# Designing a minibinder against a Hornefia TetR domain protein

The target is the transcriptional regulator TetR C-terminal Firmicutes type domain-containing protein from Hornefia.

Target sequence: MADLCRQTIFCDLASTLQDNTGYDQWVDGFRSILYYGRANRKMFFHIFFSDYRSSLMTALDEYSHNIIRKAIRRCADDSRISVSSETINFMSDFYYFVFIGVIRQDISTRFSSDPEQILAGCQVTMESSIQKSLMKFAAAGK

Starting minibinder: HLEEYDIDELTPELVEELAADESIKELLLEVNGEIYKVELIRNPDAIILFGKSEEGSYVYVEVENGILEVDVWDKDGVELESRVKN

Predicted starting complex, target first:
Amino acid sequence: MADLCRQTIFCDLASTLQDNTGYDQWVDGFRSILYYGRANRKMFFHIFFSDYRSSLMTALDEYSHNIIRKAIRRCADDSRISVSSETINFMSDFYYFVFIGVIRQDISTRFSSDPEQILAGCQVTMESSIQKSLMKFAAAGK
Amino acid sequence: HLEEYDIDELTPELVEELAADESIKELLLEVNGEIYKVELIRNPDAIILFGKSEEGSYVYVEVENGILEVDVWDKDGVELESRVKN
């Protein structure tokens, strides 16, 4: 059951993003997660407040890593910045912890916040930091 | 003292009336003879009653677009009740 739910969530979210190709794809991916939770509020409450919580978070982890890694690679490509795969992996893990923390908090507060306010805060905080970090890693030969 | 309601008393209109009173944070809800202490949650697009019983079962009530949905599950996640009311 938990594995089937995880696969269903991942497929639903992935299909939502198939038309987005730009540098800002992580914003659309994040929006998709926030609204998916609200459209499936009962399922998230049921799983999150049950023994299957870890399976739900694993599915969200897999999707979140995929979005973030793609966003970082796209930003490097669009800006013509060359960095090592180790740098990409580190940045992906770093931003993943922020991303999943925001999602976990939104579920824990029972989706009580306005998702567009959450998105705006994340966008302001993260929008330029990915590119600036890539530039600094490249300058250091990483 | 929390007000108590039987699940059969709840309608979308009653839940909307309760939510309009911002002083109401919690209430007691009886479902199939079991009492749940629930929080009244005001989301932008729905009103939710969510909580658990002394036995560890969960109740979830959602009112959205004039439809009231009820779900109950035990501490292991096993569905016990599911119904929809207009």

All structures and binding outcomes here are computed predictions, not measurements.

## The central strands and a nearby loop

Does I48Y/D71Q improve the fit to the target? No, predicted binding worsens. These substitutions enlarge a side chain on the binder's strand 4 and remove a charge from strand 6. Neither the start nor the mutant docks convincingly, so contacts cannot explain the drop.

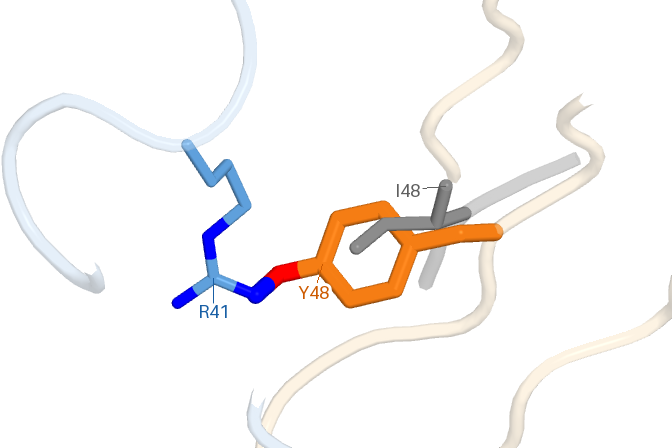
I48Y near target R41, with the old side chain gray, the new one orange and target residues blue. Throughout, dashed lines are the polar contacts of just the one model drawn; the text follows the consensus of the predictions, so the two can differ.

After F50I/Y58H, does the binder hold the target more or less avidly? Less avidly, the prediction suggests. Aromatic side chains on strands 4 and 5 shrink, and the binding mode stays uncertain.

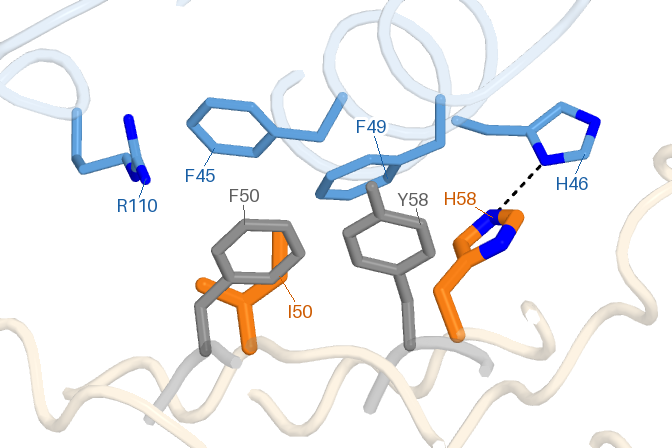
F50I and Y58H with target F45, H46, F49 and R110.

Is F50R/W73G predicted to be the better binder? No, it is predicted worse. Two large hydrophobic groups give way to a charge and a glycine, which generally suits strands poorly. Again there is no reliable pose to interpret.

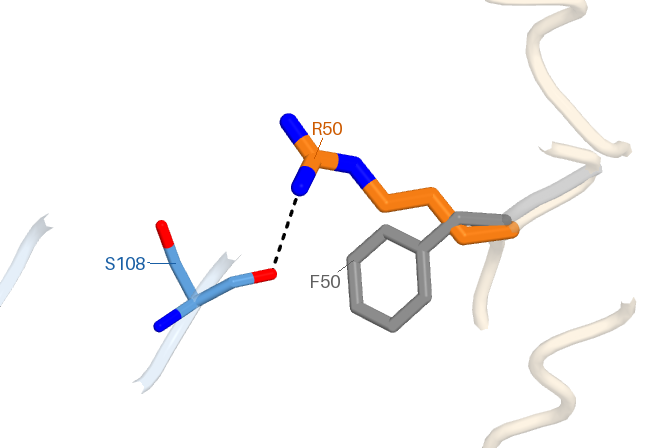
F50R near target S108, with the old binder laid onto the new pose.

Is Y58H/G77M expected to enhance or reduce affinity? It is expected to enhance it, and becomes the baseline. A defined pose appears: H58 hydrogen-bonds to target H46, including its backbone, and packs against H46 and S50. In a loop, M77 reaches target M1, I47 and Y52. Since Y58H did not rescue the earlier pair, methionine's greasy reach may matter, though it is not tested alone.

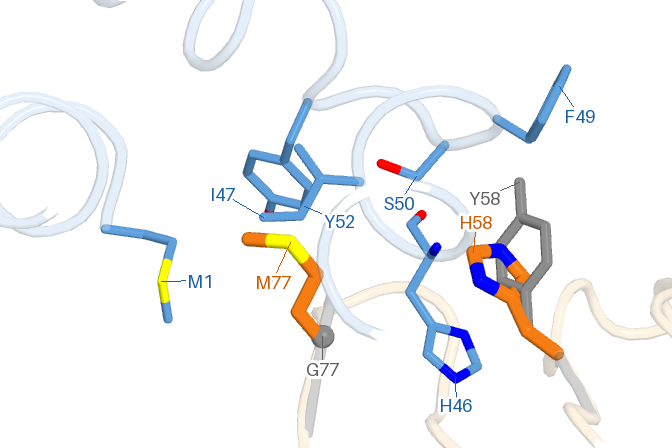
G77M and Y58H with target M1, H46, I47, F49, S50 and Y52, the old binder laid onto the new pose.

## Strand 3 and the edges of the binding face

Suppose E39I/I41V/N43D/A46I were present. Would this be a poorer binder? Yes, a far poorer one by prediction, with no dependable pose. In the baseline, E39 forms a salt bridge with target R110, I41 packs on R110 and F45, and N43 hydrogen-bonds to R110's backbone. Altering all three plausibly undoes that anchor.

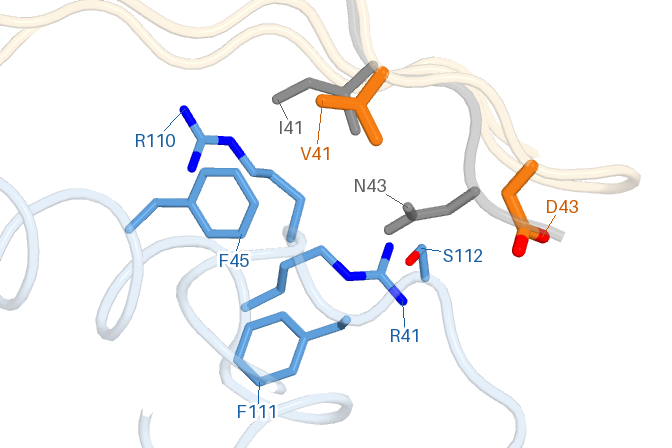
N43D and I41V laid onto the earlier pose, with target R41, F45, R110, F111 and S112.

Does K52P/D76K improve complementarity? No, modelled binding worsens and the docking becomes uncertain. The binder's K52 had packed on target F49 and hydrogen-bonded to its backbone, a bond proline cannot donate. D76 only grazed the target. Either substitution, or their combination, could be responsible.

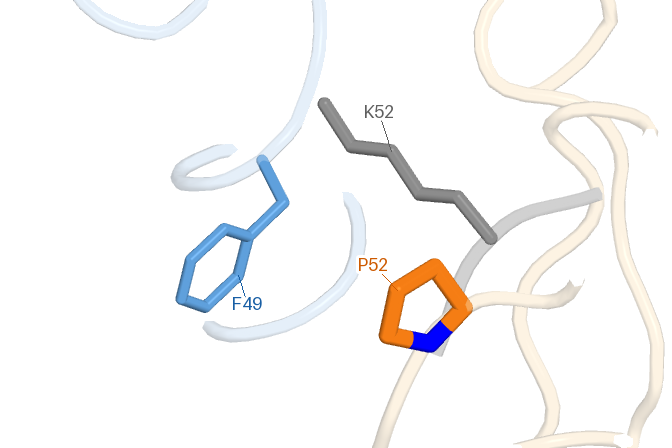
K52P beside target F49.

After E39R/A46K/E62F/D71Q, is binding more or less avid? Far less, in the model, and no clear pose survives. E39 and D71 had formed salt bridges with target R110 and K42. Removing three acids and adding two bases probably clashes with this positively charged surface.

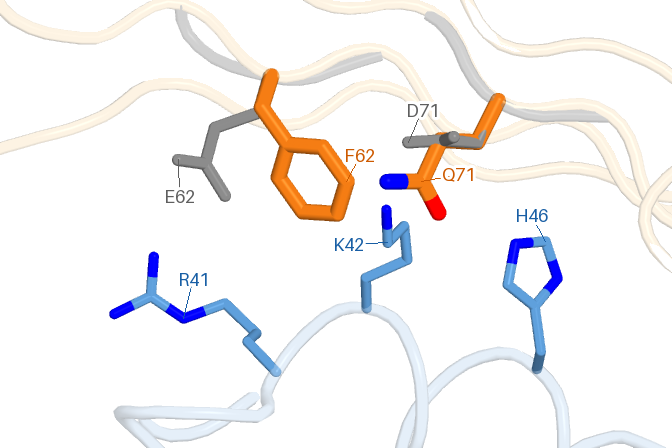
D71Q and E62F laid onto the earlier pose, with target R41, K42 and H46.

Is I41T/K52P the better binder? Yes, it is predicted better, and both substitutions carry forward. The smaller, polar T41 stays against target R110 but leaves F45, while P52 gives up the contact with target F49. Nearby, E39 now packs on R110, N43 bonds to the backbone of target F111, and F50's backbone bonds to R110. This closer seating may outweigh H58's looser hold on target H46.

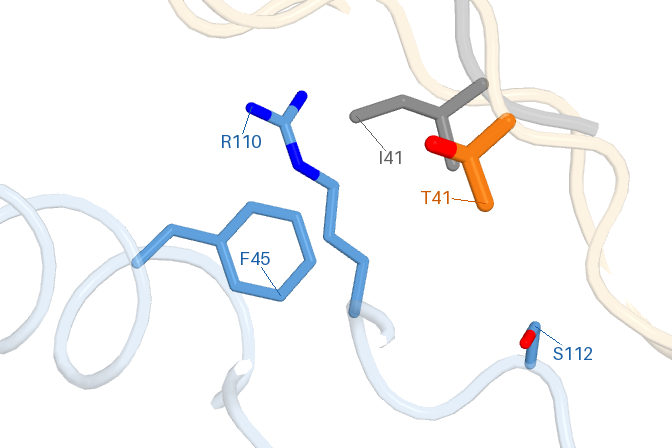
I41T with target F45, R110 and S112.

Is E3P/S53D expected to enhance or reduce affinity? Neither, so the baseline stays. These binder positions, in an early loop and strand 4, make no lasting target contact before or after. N43 loses its bond to target F111 at no apparent cost.

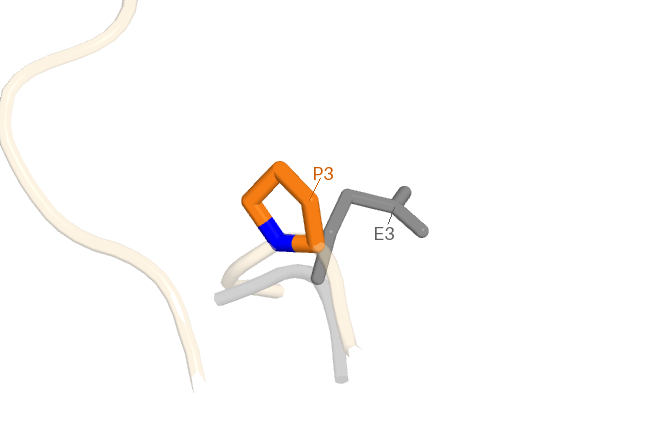
E3P, with no target residue close enough to draw.

## The sheet facing target K42, H46 and F49

Suppose A46M/D71E were present. Would binding suffer? Yes, predicted binding falls sharply and the pose becomes unreliable. D71 had paired with target K42 and hydrogen-bonded to H46, while A46 just brushed target R41. Glutamate keeps the charge, so extra length at either position may be the problem.

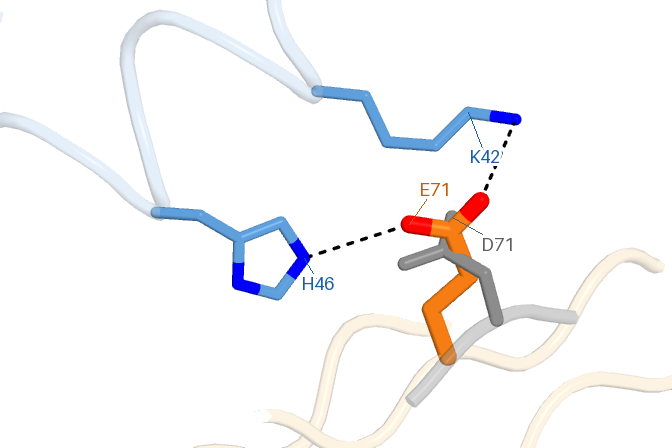
D71E with target K42 and H46.

Does T41A/H58E improve complementarity? No, predicted binding is much worse, without a settled pose. Alanine offers less surface to target R110 than threonine. Glutamate, unlike H58, cannot ordinarily donate a side-chain hydrogen bond to the backbone of target F49. Both losses could contribute.

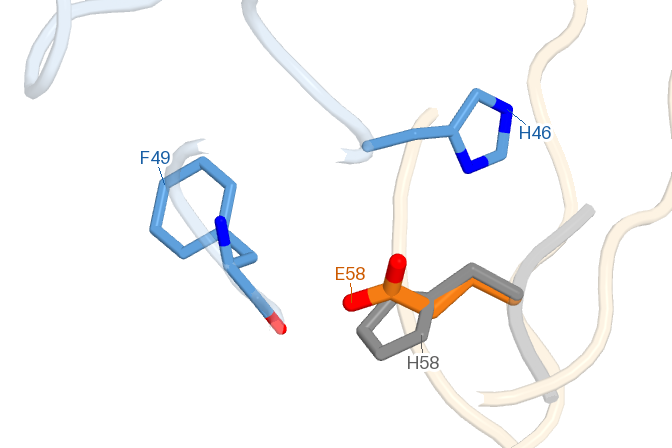
H58E with target H46 and F49.

After T41W/N43P/A46N/H58R, does the binder bind more or less avidly? Much less avidly, the model suggests. W41 packs on target F45 and R110, and R58 keeps the bond to F49's backbone. But P43 cannot make asparagine's bonds to the backbone of target R110 and F111, and the F50–R110 and D71–H46 binder–target bonds also vanish. Added bulk seems a poor trade for these hydrogen bonds.

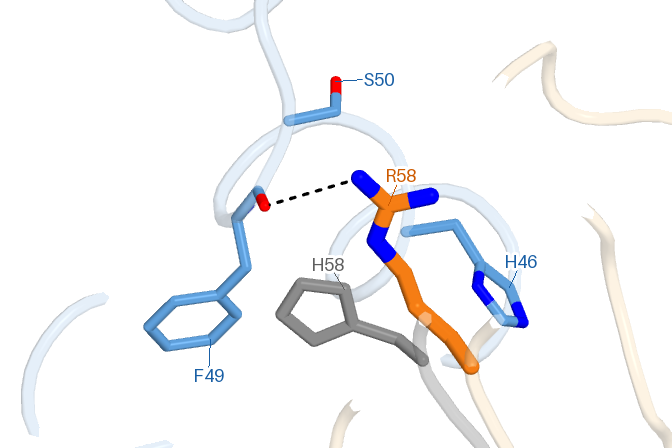
H58R with target H46, F49 and S50.

Is I48L/F50I/D76K/K85I the better binder? Yes, it is predicted better and becomes the baseline. K76 forms a salt bridge with target D51, a natural partner for lysine. L48 keeps target R41 but leaves F45, I50 keeps F45 and F49 but leaves H46 and R110, and I85 stays off the interface. The binder's N43 and P44 now meet target S112, and P52 meets F49. F50I and D76K each appeared in losing mutants, so their value may depend on context.

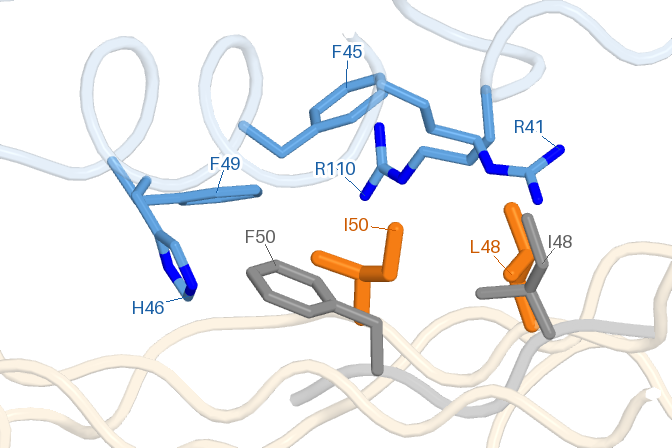
F50I and I48L with target R41, F45, H46, F49 and R110.

Is E39L/G56P/H58T/E69F expected to enhance or reduce affinity? It is expected to reduce it greatly, leaving no trustworthy pose. E39 and E69 had made salt bridges with target R110 and K42, which hydrophobic replacements cannot do. Threonine is probably also too short to span target H46 and F49 as H58 does.

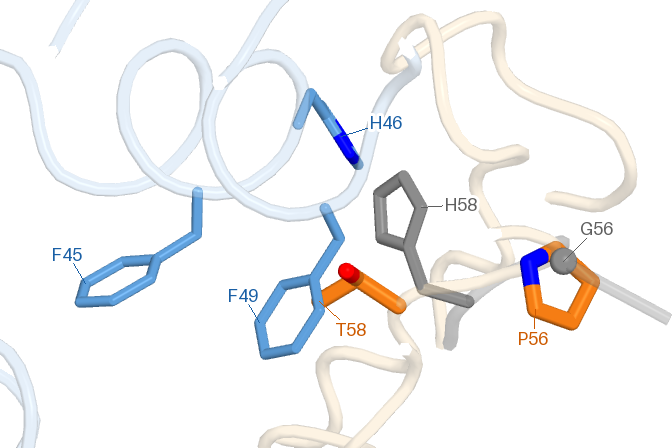
H58T and G56P laid onto the earlier pose, with target F45, H46 and F49.

Suppose I50F/P52M/Y60F/M77T were present. Would this be a poorer binder? Yes, far poorer in the prediction, with the docking unresolved. Y60F removes the hydroxyl that likely bonded to target R41, and M77T shortens the side chain resting on target I47, S50 and Y52. Both I50 and P52 had touched target F49, so blame is hard to assign.

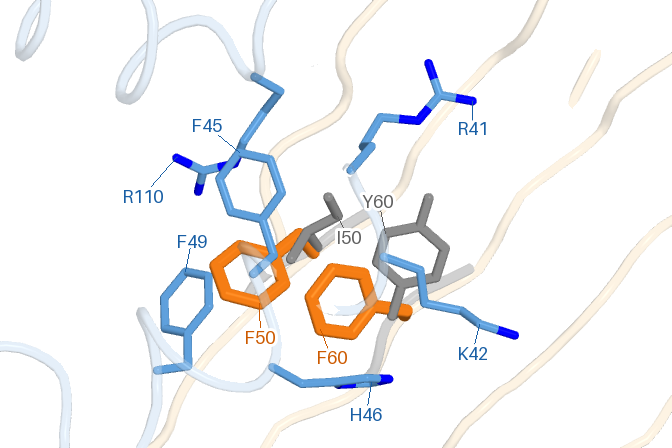
Y60F and I50F laid onto the earlier pose, with target R41, K42, F45, H46, F49 and R110.

Does I50V/Y60D improve complementarity? No, computed binding worsens. V50 still packs on target F45 and F49 and adds R110. D60, however, only skims K42 and F45, whereas tyrosine packed on target R41 and K42 and hydrogen-bonded to R41. An acid seems to need reach as well as charge here.

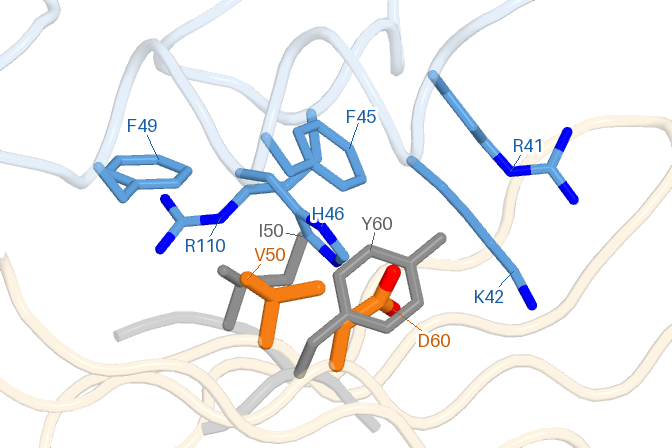
I50V and Y60D with target R41, K42, F45, H46, F49 and R110.

## The rim of the interface

After P52K/M77G, is binding more or less avid? Far less avid, by prediction. Both positions revert to their starting residues. The binder's K52 misses target F49, and G77 trades methionine's packing for a backbone bond to target H46. H58 also loses H46. A new salt bridge from E64 to target R41 apparently cannot replace the lost packing.

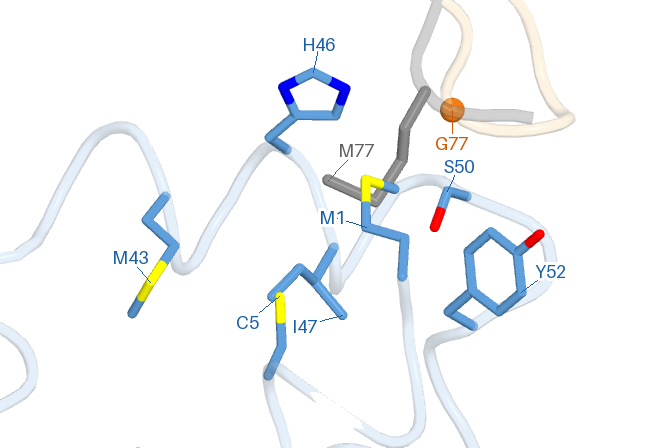
M77G with target residues including H46, I47, S50 and Y52.

Is H58F/D71E the better binder? No, it is predicted far worse and has no convincing pose. Phenylalanine keeps a ring but cannot hydrogen-bond to target H46, and glutamate may shift the charge that D71 presented to target K42. Their effects cannot be separated.

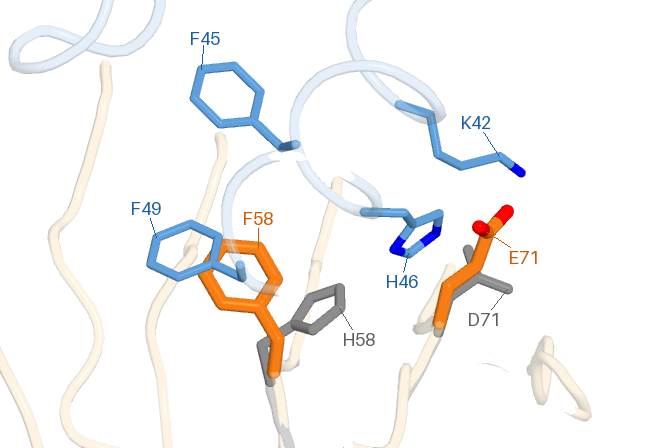
H58F and D71E laid onto the earlier pose, with target K42, F45, H46 and F49.

Is E39D/R42H expected to enhance or reduce affinity? It is expected to reduce it. D39 keeps the salt bridge to target R110, and the binder's position 42 still only grazes target S112. Yet N43 loses its bond to R110's backbone, and both N43 and P44 lose S112. The shorter acid may pull strand 3 out of place.

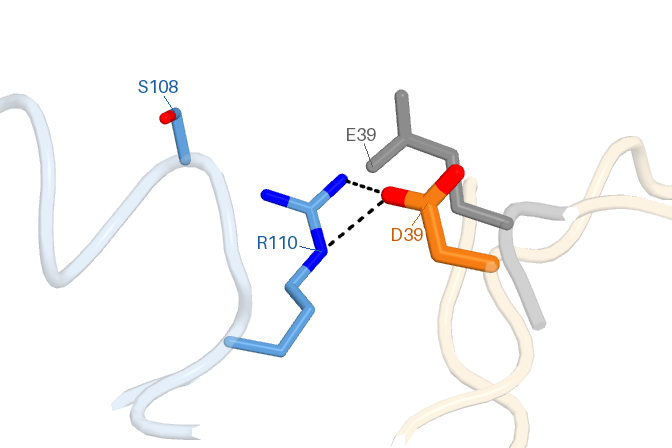
E39D with target S108 and R110.

## What this target wants

The best design carries I41T/I48L/F50I/K52P/Y58H/D76K/G77M/K85I. It has a confident modelled interface and is predicted to bind far better than the start.

Final sequence: HLEEYDIDELTPELVEELAADESIKELLLEVNGEIYKVELTRNPDAILLIGPSEEGSHVYVEVENGILEVDVWDKKMVELESRVIN

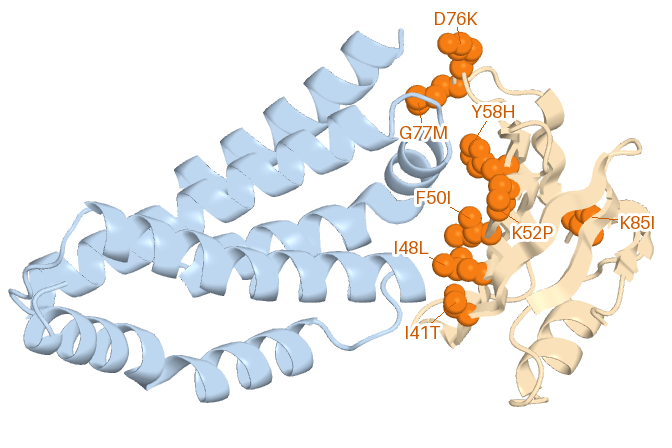
The final complex, with the target pale blue, the binder pale orange and changed side chains as orange spheres.

Because substitutions came in groups, individual preferences remain inferences. The predictions favor acids facing the target's basic residues: binder E39 at R110, D45 and E62 at R41, and E69 and D71 at K42. Target D51 takes the opposite charge, from K76.

They also favor residues that both pack and hydrogen-bond: binder H58 and W73 at target H46, Y60 at R41, and N43 along R110 to S112, supported by a compact T41. Hydrophobic groups complete the face, with binder L48 on target R41, I50 and P52 around F49, and M77 over I47 and Y52.

The predictions argue against removing or resizing the acids at binder positions 39 and 71, enlarging A46, replacing N43, H58 or Y60, and shortening M77.